# Reshaping an antibody Fv against an OmpH family protein

Our target was an OmpH family outer membrane protein from Bacteroidota: MKKVFGILLFAALLFTAQDGFAQSFKTGHINRDDIIMALPDYDTAMKQYNAFGQELTNALELMQVEYNNKLDQYVKDSKTLTDLVKANKEQELADMQNRINNFQQQAQVQLQEKQAELLNPIIEKVTTAINDVAKEGGYVYIYDVRTLVYVDTVKSTDIAPLVKSKLGIKE

Our starting antibody Fv was: VH: EVQLVESGGGLMRPGGSLKLSCAASGFAFIFYSMSWVRQTPEKRLEWVAYISQSGSTIYYADTEKGRFTISRDNAKNTLYLQLSSLKIEDTAMYYCVRLQSFPFALDYWGQGTSVTVSS VL: DIKMTQSPSSMYASLGERVTFTCKASQDIDYKLSWFQQRPGKSPKTLIYRTLMSVDGVPSRFSGSGSGQDYSLTISSLEYEDMGVYFCLQHYSTHPTFGGGTKLELK

Modelled complex:
């Protein structure tokens, strides 16, 4: 009887203690990337990003055309050139290739910087809208669904419709 | 470091469809035209398709007869090949290949993804 | 389409030997010729482009030559890691085509 009585009393205490520690948190969830990509600002930013990328590509192509022309001429001439002249022309081609490689590396950095320049204001705008909806609705937590393995759609509210409304996004 | 990683291959029946993907990293993908090349079980190499940097210029091998579609997503650094109406002779290892930005110097090959078509 | 012919389909050589691969195009391809090495179980690797230009990291024992319809790849002194299949590719046309390959095996 002592073991059975102790188990029942301990179980009763656990039930009452759980009420004392259970706190109701109003929680929501959203796919932030979906909201960002739904903004007209995002379409404009991606068009500007792509135009900038194309501008860099066009500059690179001009450098590559010149390299190709010199390479084609060298390949045609090479069997009639002395070893010293060959070495000098091969060095010229190597130098041009190095300039092309350096341009590509710098262009990649500029693309990353341009993307951040264009997208950061949009990310901030969406983040502000999420915060505003969360404060107005009394939410304690808003989770990005991309970080969750599971979400209970009854207990956690999808705030995407409210955030879209705040940002003026039509369905 | 330049990487090209193909995926989406598998075992298919004739008439089936697959979409191959190639994830690119370690270089500015937007600056490179790309190709798909396949290697048959007899070890022959066959060029399949070409796509320019912007995706505005596309060429296919004649043997495709409008069954394959190459595309790219420069925002995701990904090259695609949609295979449709598969035939047994489409059985091959499919390689994603980067071209030098000056014309048609194939300079990097992926590891390949296997496509097997059998009845 | 431009047909690329490689013969023989296989050859045998000893370590330290000079080895020459040949590739013939069905028309003049204006030096638009690349060479590839495929080691057993590996994807192909580019060795030479535009007939004679080495890709970075390719050993100096590899060299290319040729013009018009006739092109060659030479290994000046064969090493063990050079075993595999060697392919040529023309990229003169918008429809690149490969040769059938030549397998290099040890004697």
């Amino acid at each position: 009887m002592k073991k059975v009585f102790g188990i029942l009393l301990f179980a009763a205490l656990l039930f009452t203690a759980q009420d004392g520690f259970a706190q109701s948190f109003k929680t929501g969830h959203i796919n932030r990337d979906d909201i960002i990509m739904a903004l007209p600002d995002y379409d404009t930013a991606m068009k500007q990003y792509n135009a900038f990328g194309q501008e860099l590509t066009n500059a690179l192509e001009l450098m590559q055309v010149e390299y190709n022309n010199k390479l084609d001429q060298y390949v045609k001439d090479s069997k009639t050139l002395t070893d010293l002249v060959k070495a000098n022309k091969e060095q010229e081609l190597a130098d041009m290739q190095n300039r092309i490689n350096n341009f590509q590396q710098q262009a990649q950095v500029q693309l990353q910087e341009k993307q951040a320049e264009l997208l950061n204001p949009i990310i901030e705008k969406v983040t502000t809208a999420i915060n505003d909806v969360a404060k107005e609705g009394g939410y304690v937590y808003i989770y990005d669904v991309r970080t969750l393995v599971y979400v209970d759609t009854v207990k956690s509210t999808d705030i995407a419709p409210l955030v879209k409304s705040k940002l003026g996004i039509k369905e | 470091e330049v990487q090209l990683v193909e995926s989406g291959g598998g075992l298919m029946r004739p008439g089936g469809s697959l979409k191959l993907s190639c994830a690119a990293s370690g270089f500015a993908f937007i600056f490179y035209s790309m190709s798909w090349v396949r290697q048959t079980p007899e070890k022959r190499l066959e060029w399949v398709a070409y796509i320019s940097q912007s995706g505005s210029t596309i060429y296919y091998a004649d043997t495709e007869k409008g069954r394959f579609t190459i595309s790219r997503d420069n925002a995701k650094n990904t090259l695609y090949l949609q295979l449709s109406s598969l035939k047994i002779e489409d059985t091959a290892m499919y390689y994603c290949v980067r071209l030098q930005s000056f014309p048609f110097a194939l300079d990097y090959w992926g590891q390949g993804t296997s496509v097997t078509v059998s009845s | 389409d431009i047909k690329m012919t490689q013969s023989p389909s296989s050859m045998y050589a000893s370590l330290g030997e000079r080895v020459t691969f040949t590739c013939k195009a069905s028309q003049d391809i204006d030096y638009k010729l690349s060479w590839f090495q495929q080691r057993p179980g590996k994807s192909p690797k580019t060795l030479i482009y535009r007939t004679l230009m080495s890709v970075d990291g390719v050993p100096s024992r590899f060299s290319g030559s040729g013009s018009g319809q006739d092109y060659s790849l030479t290994i000046s002194s064969l090493e063990y890691e050079d075993m595999g299949v060697y392919f040529c590719l023309q990229h003169y046309s918008t429809h690149p085509t490969f040769g059938g390959g030549t397998k290099l095996e040890l004697k």

The site was a helical surface running roughly from Gly53 to Lys79 and from Ile100 to Leu111. VH faced Leu56, Leu60 and several glutamines, while VL faced Leu71, Asp72, Val75 and Lys76. Numbering is sequential along each chain, and residues marked neither VH nor VL are the target's. Nobody measured binding here: every structure and outcome was computed.

## VH Tyr32→Thr

We begin in CDR-H1, where VH Tyr32 hydrogen-bonded to Gln104. With this swap, predicted binding was essentially untouched, and the starting design remained the running best.

The shorter threonine made no lasting contact, and hydrogen bonds elsewhere rearranged. The tyrosine's bond seemed dispensable.

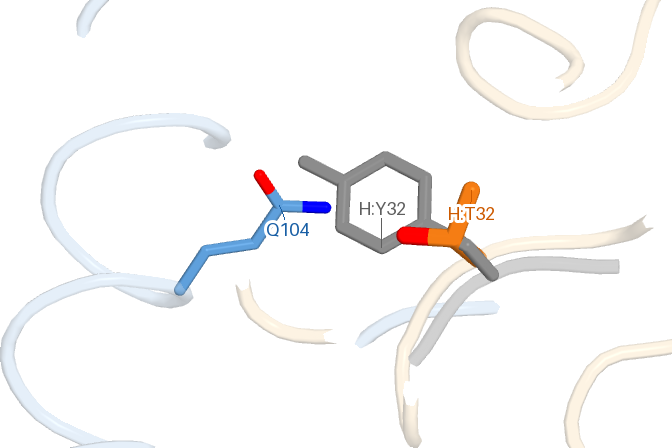
VH Tyr32→Thr beside Gln104, with the old side chain gray, the new one orange and target residues blue. Dashes in these pictures mark polar contacts in a single prediction; the text counts only contacts that most of the models share.

## VH Ser101→Leu and VL Leu52→Ile

VH Ser101, in CDR-H3, hydrogen-bonded to Gln64, while VL Leu52, in CDR-L2, lay against Tyr74 and Val75. What this variant did to predicted binding was improve it, so both swaps were kept.

VH Leu101 gave up the hydrogen bond but still leaned on Gln64, and VL Ile52 kept the same neighbours. Extra nonpolar surface in CDR-H3 may have helped, though neither swap was tried alone.

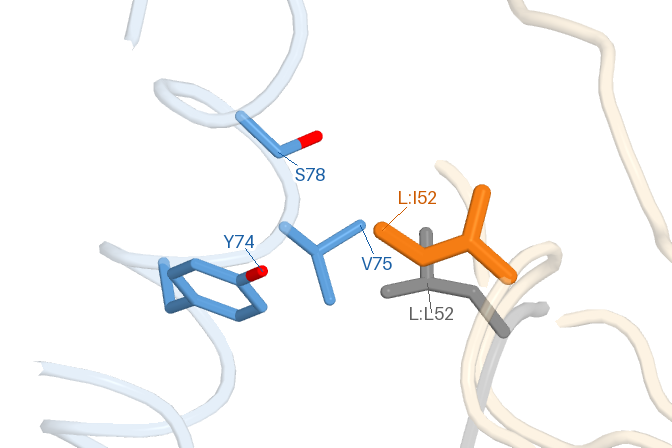
VL Leu52→Ile with Tyr74, Val75 and Ser78.

## VH Ser54→Arg and VH Pro103→Ser

VH Ser54, in CDR-H2, only grazed Gln54, and VH Pro103, in CDR-H3, had no stable contact. This variant outperformed the running best in the prediction and replaced it.

The arginine stretched along Gln54 and Thr57, hydrogen-bonded to Asn58 and formed a salt bridge with Glu61. VH Ser103 hardly met the target, but the neighbouring backbone gained hydrogen bonds to Gln64 and Asn68. Longer reach, a loop freed from proline, or both could explain the gain.

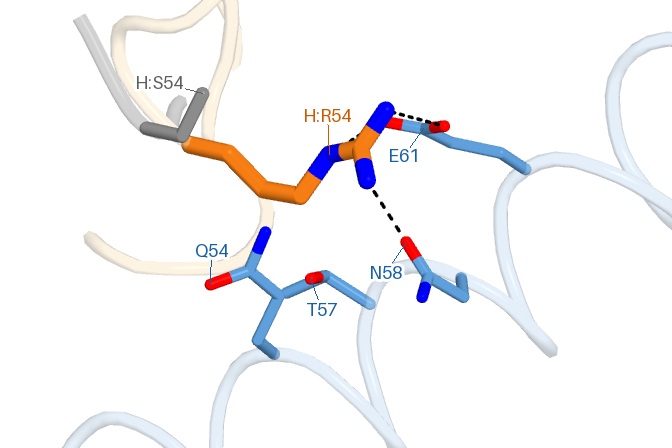
VH Ser54→Arg with Gln54, Thr57, Asn58 and Glu61.

## VH Leu101→Asp

By now VH Leu101 rested against Ile100 and Gln104, its backbone bonded to Gln64. Modelled binding after this swap was weaker, and the leucine stayed.

The aspartate merely brushed Gln64 and Asn68, and VH Arg54 lost its links to Asn58 and Glu61. A charge was probably costly to bury where a hydrocarbon side chain had fitted.

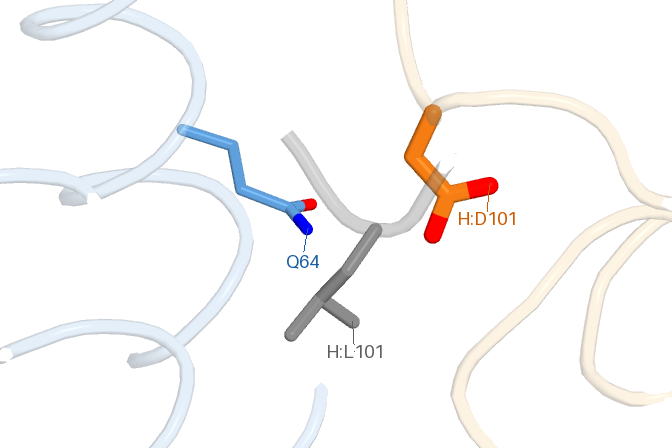
VH Leu101→Asp near Gln64, with the old binder laid onto the new pose.

## VH Phe31→Asn and VL Lys32→Asp

In CDR-H1, VH Phe31 covered Leu56, Thr57, Leu60, Gln104, Ala107 and Leu111. In CDR-L1, VL Lys32 formed a salt bridge with Asp72. One would expect this variant to bind far more weakly than the running best, and it was dropped.

No reliable bound arrangement emerged. Stripping a ring from a largely hydrophobic patch and setting an acid opposite Asp72 were both plausible causes.

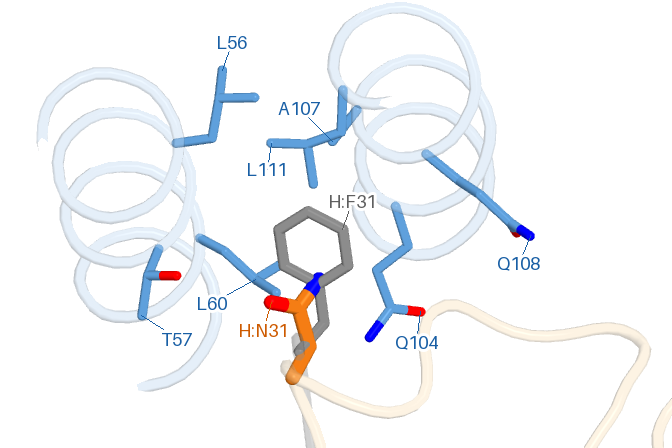
VH Phe31→Asn with Leu56, Leu60, Ala107 and Leu111.

## VL Lys32→Tyr

Here VL Lys32, the partner of Asp72, changed alone. With tyrosine there, binding would probably be much the same, so the lysine stayed.

The tyrosine hydrogen-bonded to Asp72, suggesting that a neutral donor could stand in for the positive charge.

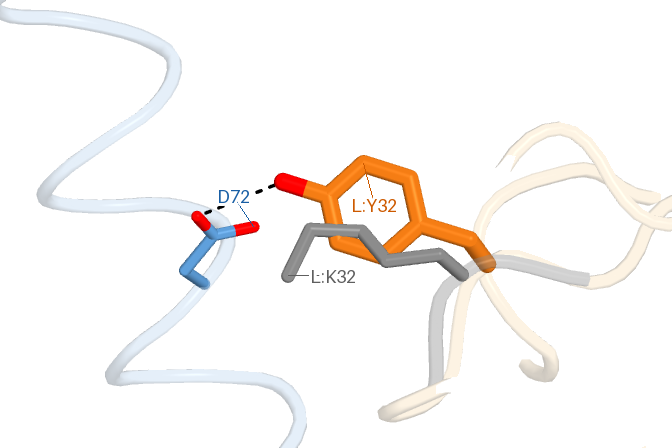
VL Lys32→Tyr beside Asp72.

## VL Tyr31→Trp and VL Tyr49→Phe

VL Tyr31, in CDR-L1, lay over Val75 and Lys76, while framework residue VL Tyr49 skimmed Tyr67, Leu71 and Gln97. What the pair did to computed binding was essentially nothing, and neither was kept.

Tryptophan covered the same residues, and phenylalanine just reached Leu71. Apparently the larger ring found little more to hold, and the lost hydroxyls mattered little.

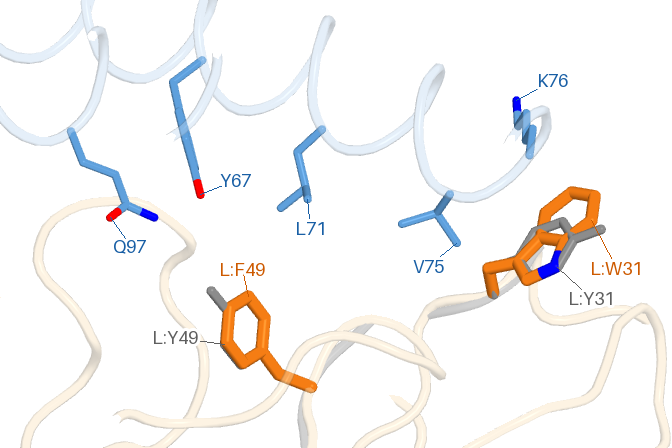
VL Tyr31→Trp and VL Tyr49→Phe with Tyr67, Leu71, Val75, Lys76 and Gln97.

## VH Ala28→Ile

Back in CDR-H1, VH Ala28 touched only Gln108. The isoleucine variant was predicted to outperform the running best and took its place.

Isoleucine spanned Gln104, Ala107 and Gln108, and VH Tyr32 regained its bond to Gln104, although VH Phe31 slipped off Leu111. The larger nonpolar side chain probably filled space that alanine had left open against the helix.

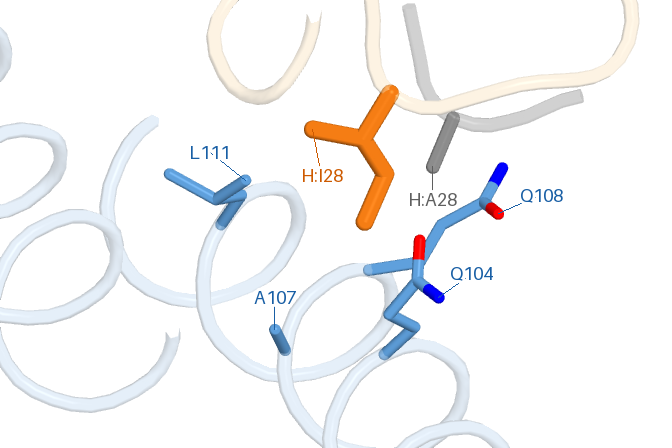
VH Ala28→Ile with Gln104, Ala107, Gln108 and Leu111.

## VH Ile28→Leu and VL Lys32→His

These swaps replaced VH Ile28, lying along Gln104, Ala107 and Gln108, and VL Lys32, still paired with Asp72. Predicted binding afterwards was about the same, and the running best stood.

Leucine settled against Gln104 and Leu111, while histidine scarcely reached Asp72. Unless the effects cancelled, either aliphatic shape suited VH position 28, and that salt bridge was not essential.

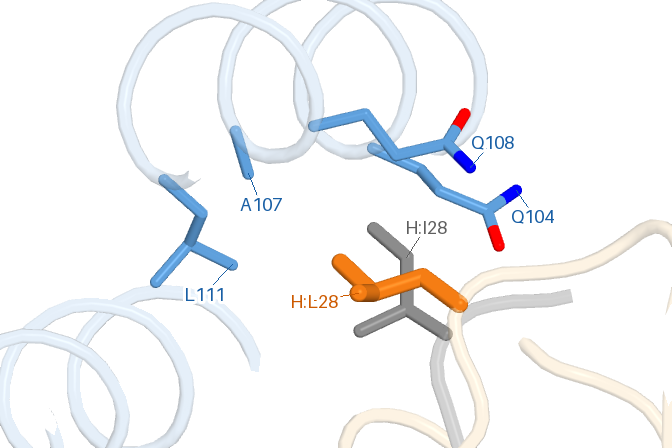
VH Ile28→Leu with Gln104, Ala107, Gln108 and Leu111.

## VH Arg54→Ser and VL Met53→Phe

In the running best, VH Arg54 now lay against Gln54 and hydrogen-bonded to it. VL Met53, in CDR-L2, contacted Leu71 and Val75. One would expect this variant to bind more weakly, and it was set aside.

Serine only grazed Gln54, whereas phenylalanine kept the methionine's partners and added Tyr74. Losing the arginine's reach was a plausible cost, but the ring might also have shifted the fit, since VH Leu101 left Leu60 and Gln64.

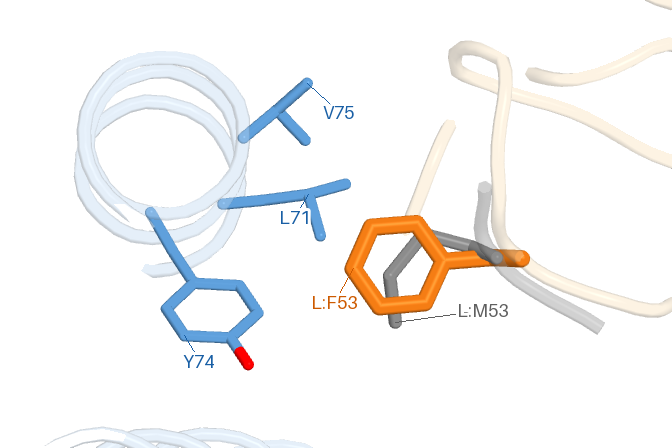
VL Met53→Phe with Leu71, Tyr74 and Val75.

## VH Arg54→Ser and VH Leu101→Ser

This variant restored the original serines in place of VH Arg54, bonded to Gln54, and VH Leu101, nestled against Leu60 and Gln64. With both swaps, binding would probably be compromised, so neither was adopted.

VH Ser54 again made little contact. VH Ser101 hydrogen-bonded to Gln64 and Gln104, but both it and VH Phe102 lost Leu60. The new polar bonds apparently did not repay what the longer side chains had supplied.

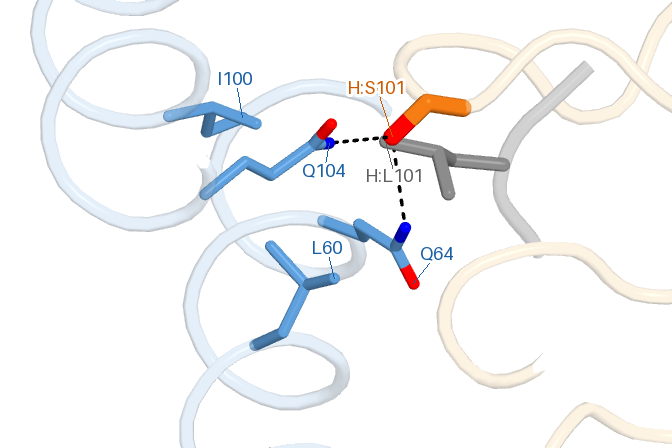
VH Leu101→Ser with Leu60, Gln64, Ile100 and Gln104.

## VH Leu101→Ile and VL Arg50→Leu

VH Leu101 sat against Leu60 and Gln64. VL Arg50, in CDR-L2, lay along Leu71 and formed a salt bridge with Asp72. What these swaps did to predicted binding was reduce it sharply, and both were discarded.

The complex could not be modelled with confidence. Leucine could not pair with Asp72, and isoleucine's branching near the backbone might have disturbed CDR-H3. Either could have been responsible.

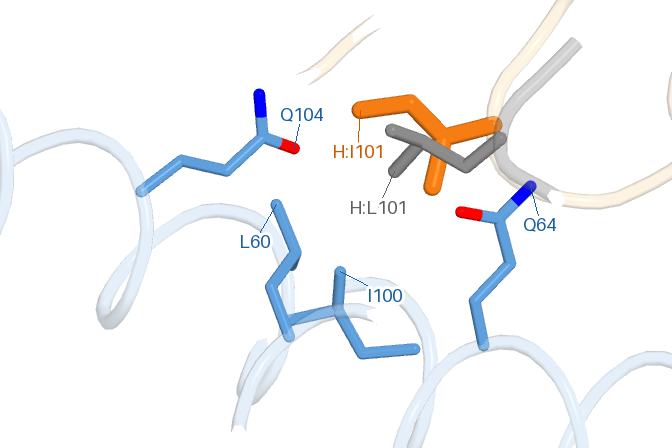
VH Leu101→Ile with Leu60, Gln64, Ile100 and Gln104.

## VH Gln100→Asp

VH Gln100, in CDR-H3, had no persistent contact with the target. In the prediction, the aspartate variant underperformed the running best, and the glutamine stayed.

Aspartate made no lasting contact either. VH Phe102 lost Leu60, Glu61 and Gln64, even as VH Arg54 recovered Asn58 and Glu61. The effect was presumably indirect, perhaps through loop shape.

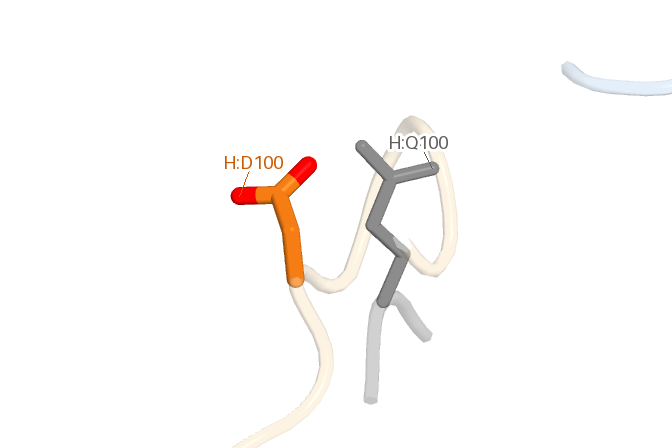
VH Gln100→Asp, with no target residue close enough to be drawn.

## VH Ile28→Ser and VL Tyr49→Pro

VH Ile28 covered Gln104, Ala107 and Gln108, while VL Tyr49 was only just within reach of Leu71. Computed binding after these swaps was much weaker, and the running best held.

Serine hydrogen-bonded to Gln104 and Gln108 but lost Ala107, and proline had no stable contact. Those changes hardly explained so large a drop. Proline may have distorted the framework leading into CDR-L2, though its effect was not isolated.

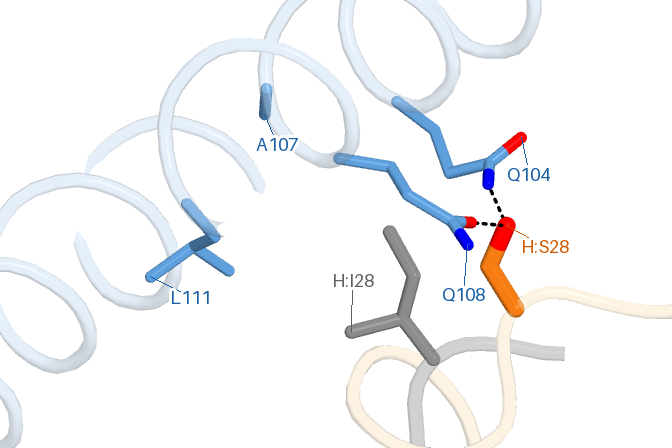
VH Ile28→Ser with Gln104, Ala107, Gln108 and Leu111.

## VH Ile30→Asp and VL Asp30→Met

VH Ile30, in CDR-H1, rested on Gly53, and VL Asp30, in CDR-L1, formed a salt bridge with Lys76. One would expect this variant to bind more weakly than the running best, and it was not kept.

The new aspartate lost Gly53, the methionine only brushed Lys76, and VH Phe31 moved off Leu56 and Thr57. Each swap probably removed a chemical match, one nonpolar and one charged.

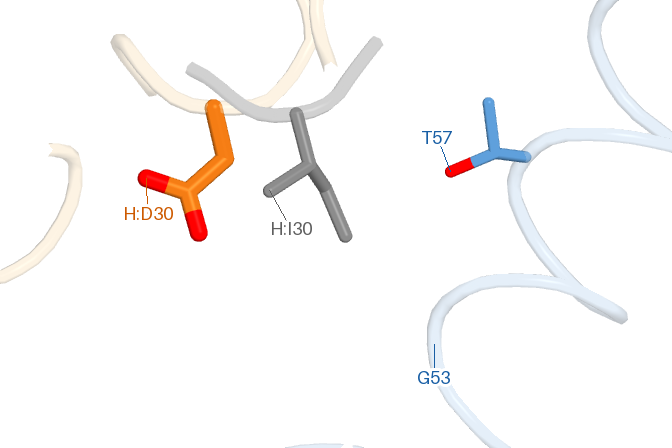
VH Ile30→Asp with Gly53 and Thr57.

## What this target wants

The best design overall carried VH Ala28→Ile, Ser54→Arg, Ser101→Leu and Pro103→Ser, plus VL Leu52→Ile: VH: EVQLVESGGGLMRPGGSLKLSCAASGFIFIFYSMSWVRQTPEKRLEWVAYISQRGSTIYYADTEKGRFTISRDNAKNTLYLQLSSLKIEDTAMYYCVRLQLFSFALDYWGQGTSVTVSS VL: DIKMTQSPSSMYASLGERVTFTCKASQDIDYKLSWFQQRPGKSPKTLIYRTIMSVDGVPSRFSGSGSGQDYSLTISSLEYEDMGVYFCLQHYSTHPTFGGGTKLELK

It was predicted to bind far better than the starting design, with moderate confidence in the interface.

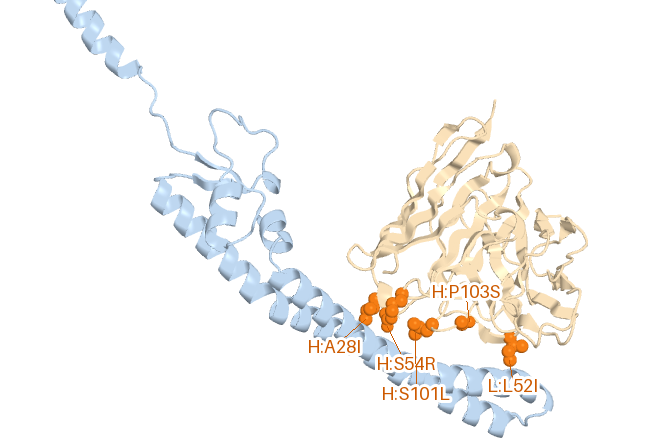
The final complex, with the target pale blue, the binder pale orange and side chains that differ from the start as orange spheres.

On VH, the predictions favored nonpolar cover for the helices: isoleucine or leucine at 28 near Gln104, Ile30 over Gly53, Phe31 across Leu56, Leu60 and Ala107, and Leu101 with Phe102 against Leu60 and Gln64. They also leaned toward a long polar arginine at VH 54, beside Gln54.

On VL, the favored design matched charges, with Arg50 at Asp72 and Asp30 at Lys76. It placed an aromatic at VL 31 and nonpolar side chains at VL 52 and 53 around Val75. VL 32 tolerated lysine, tyrosine or histidine.

The clearest predicted things to avoid were aspartates at VH 100 and 101. Paired swaps also cautioned, less directly, against small polar replacements for the hydrophobic contacts, an acid facing Asp72, the loss of VL Arg50 and proline at VL 49.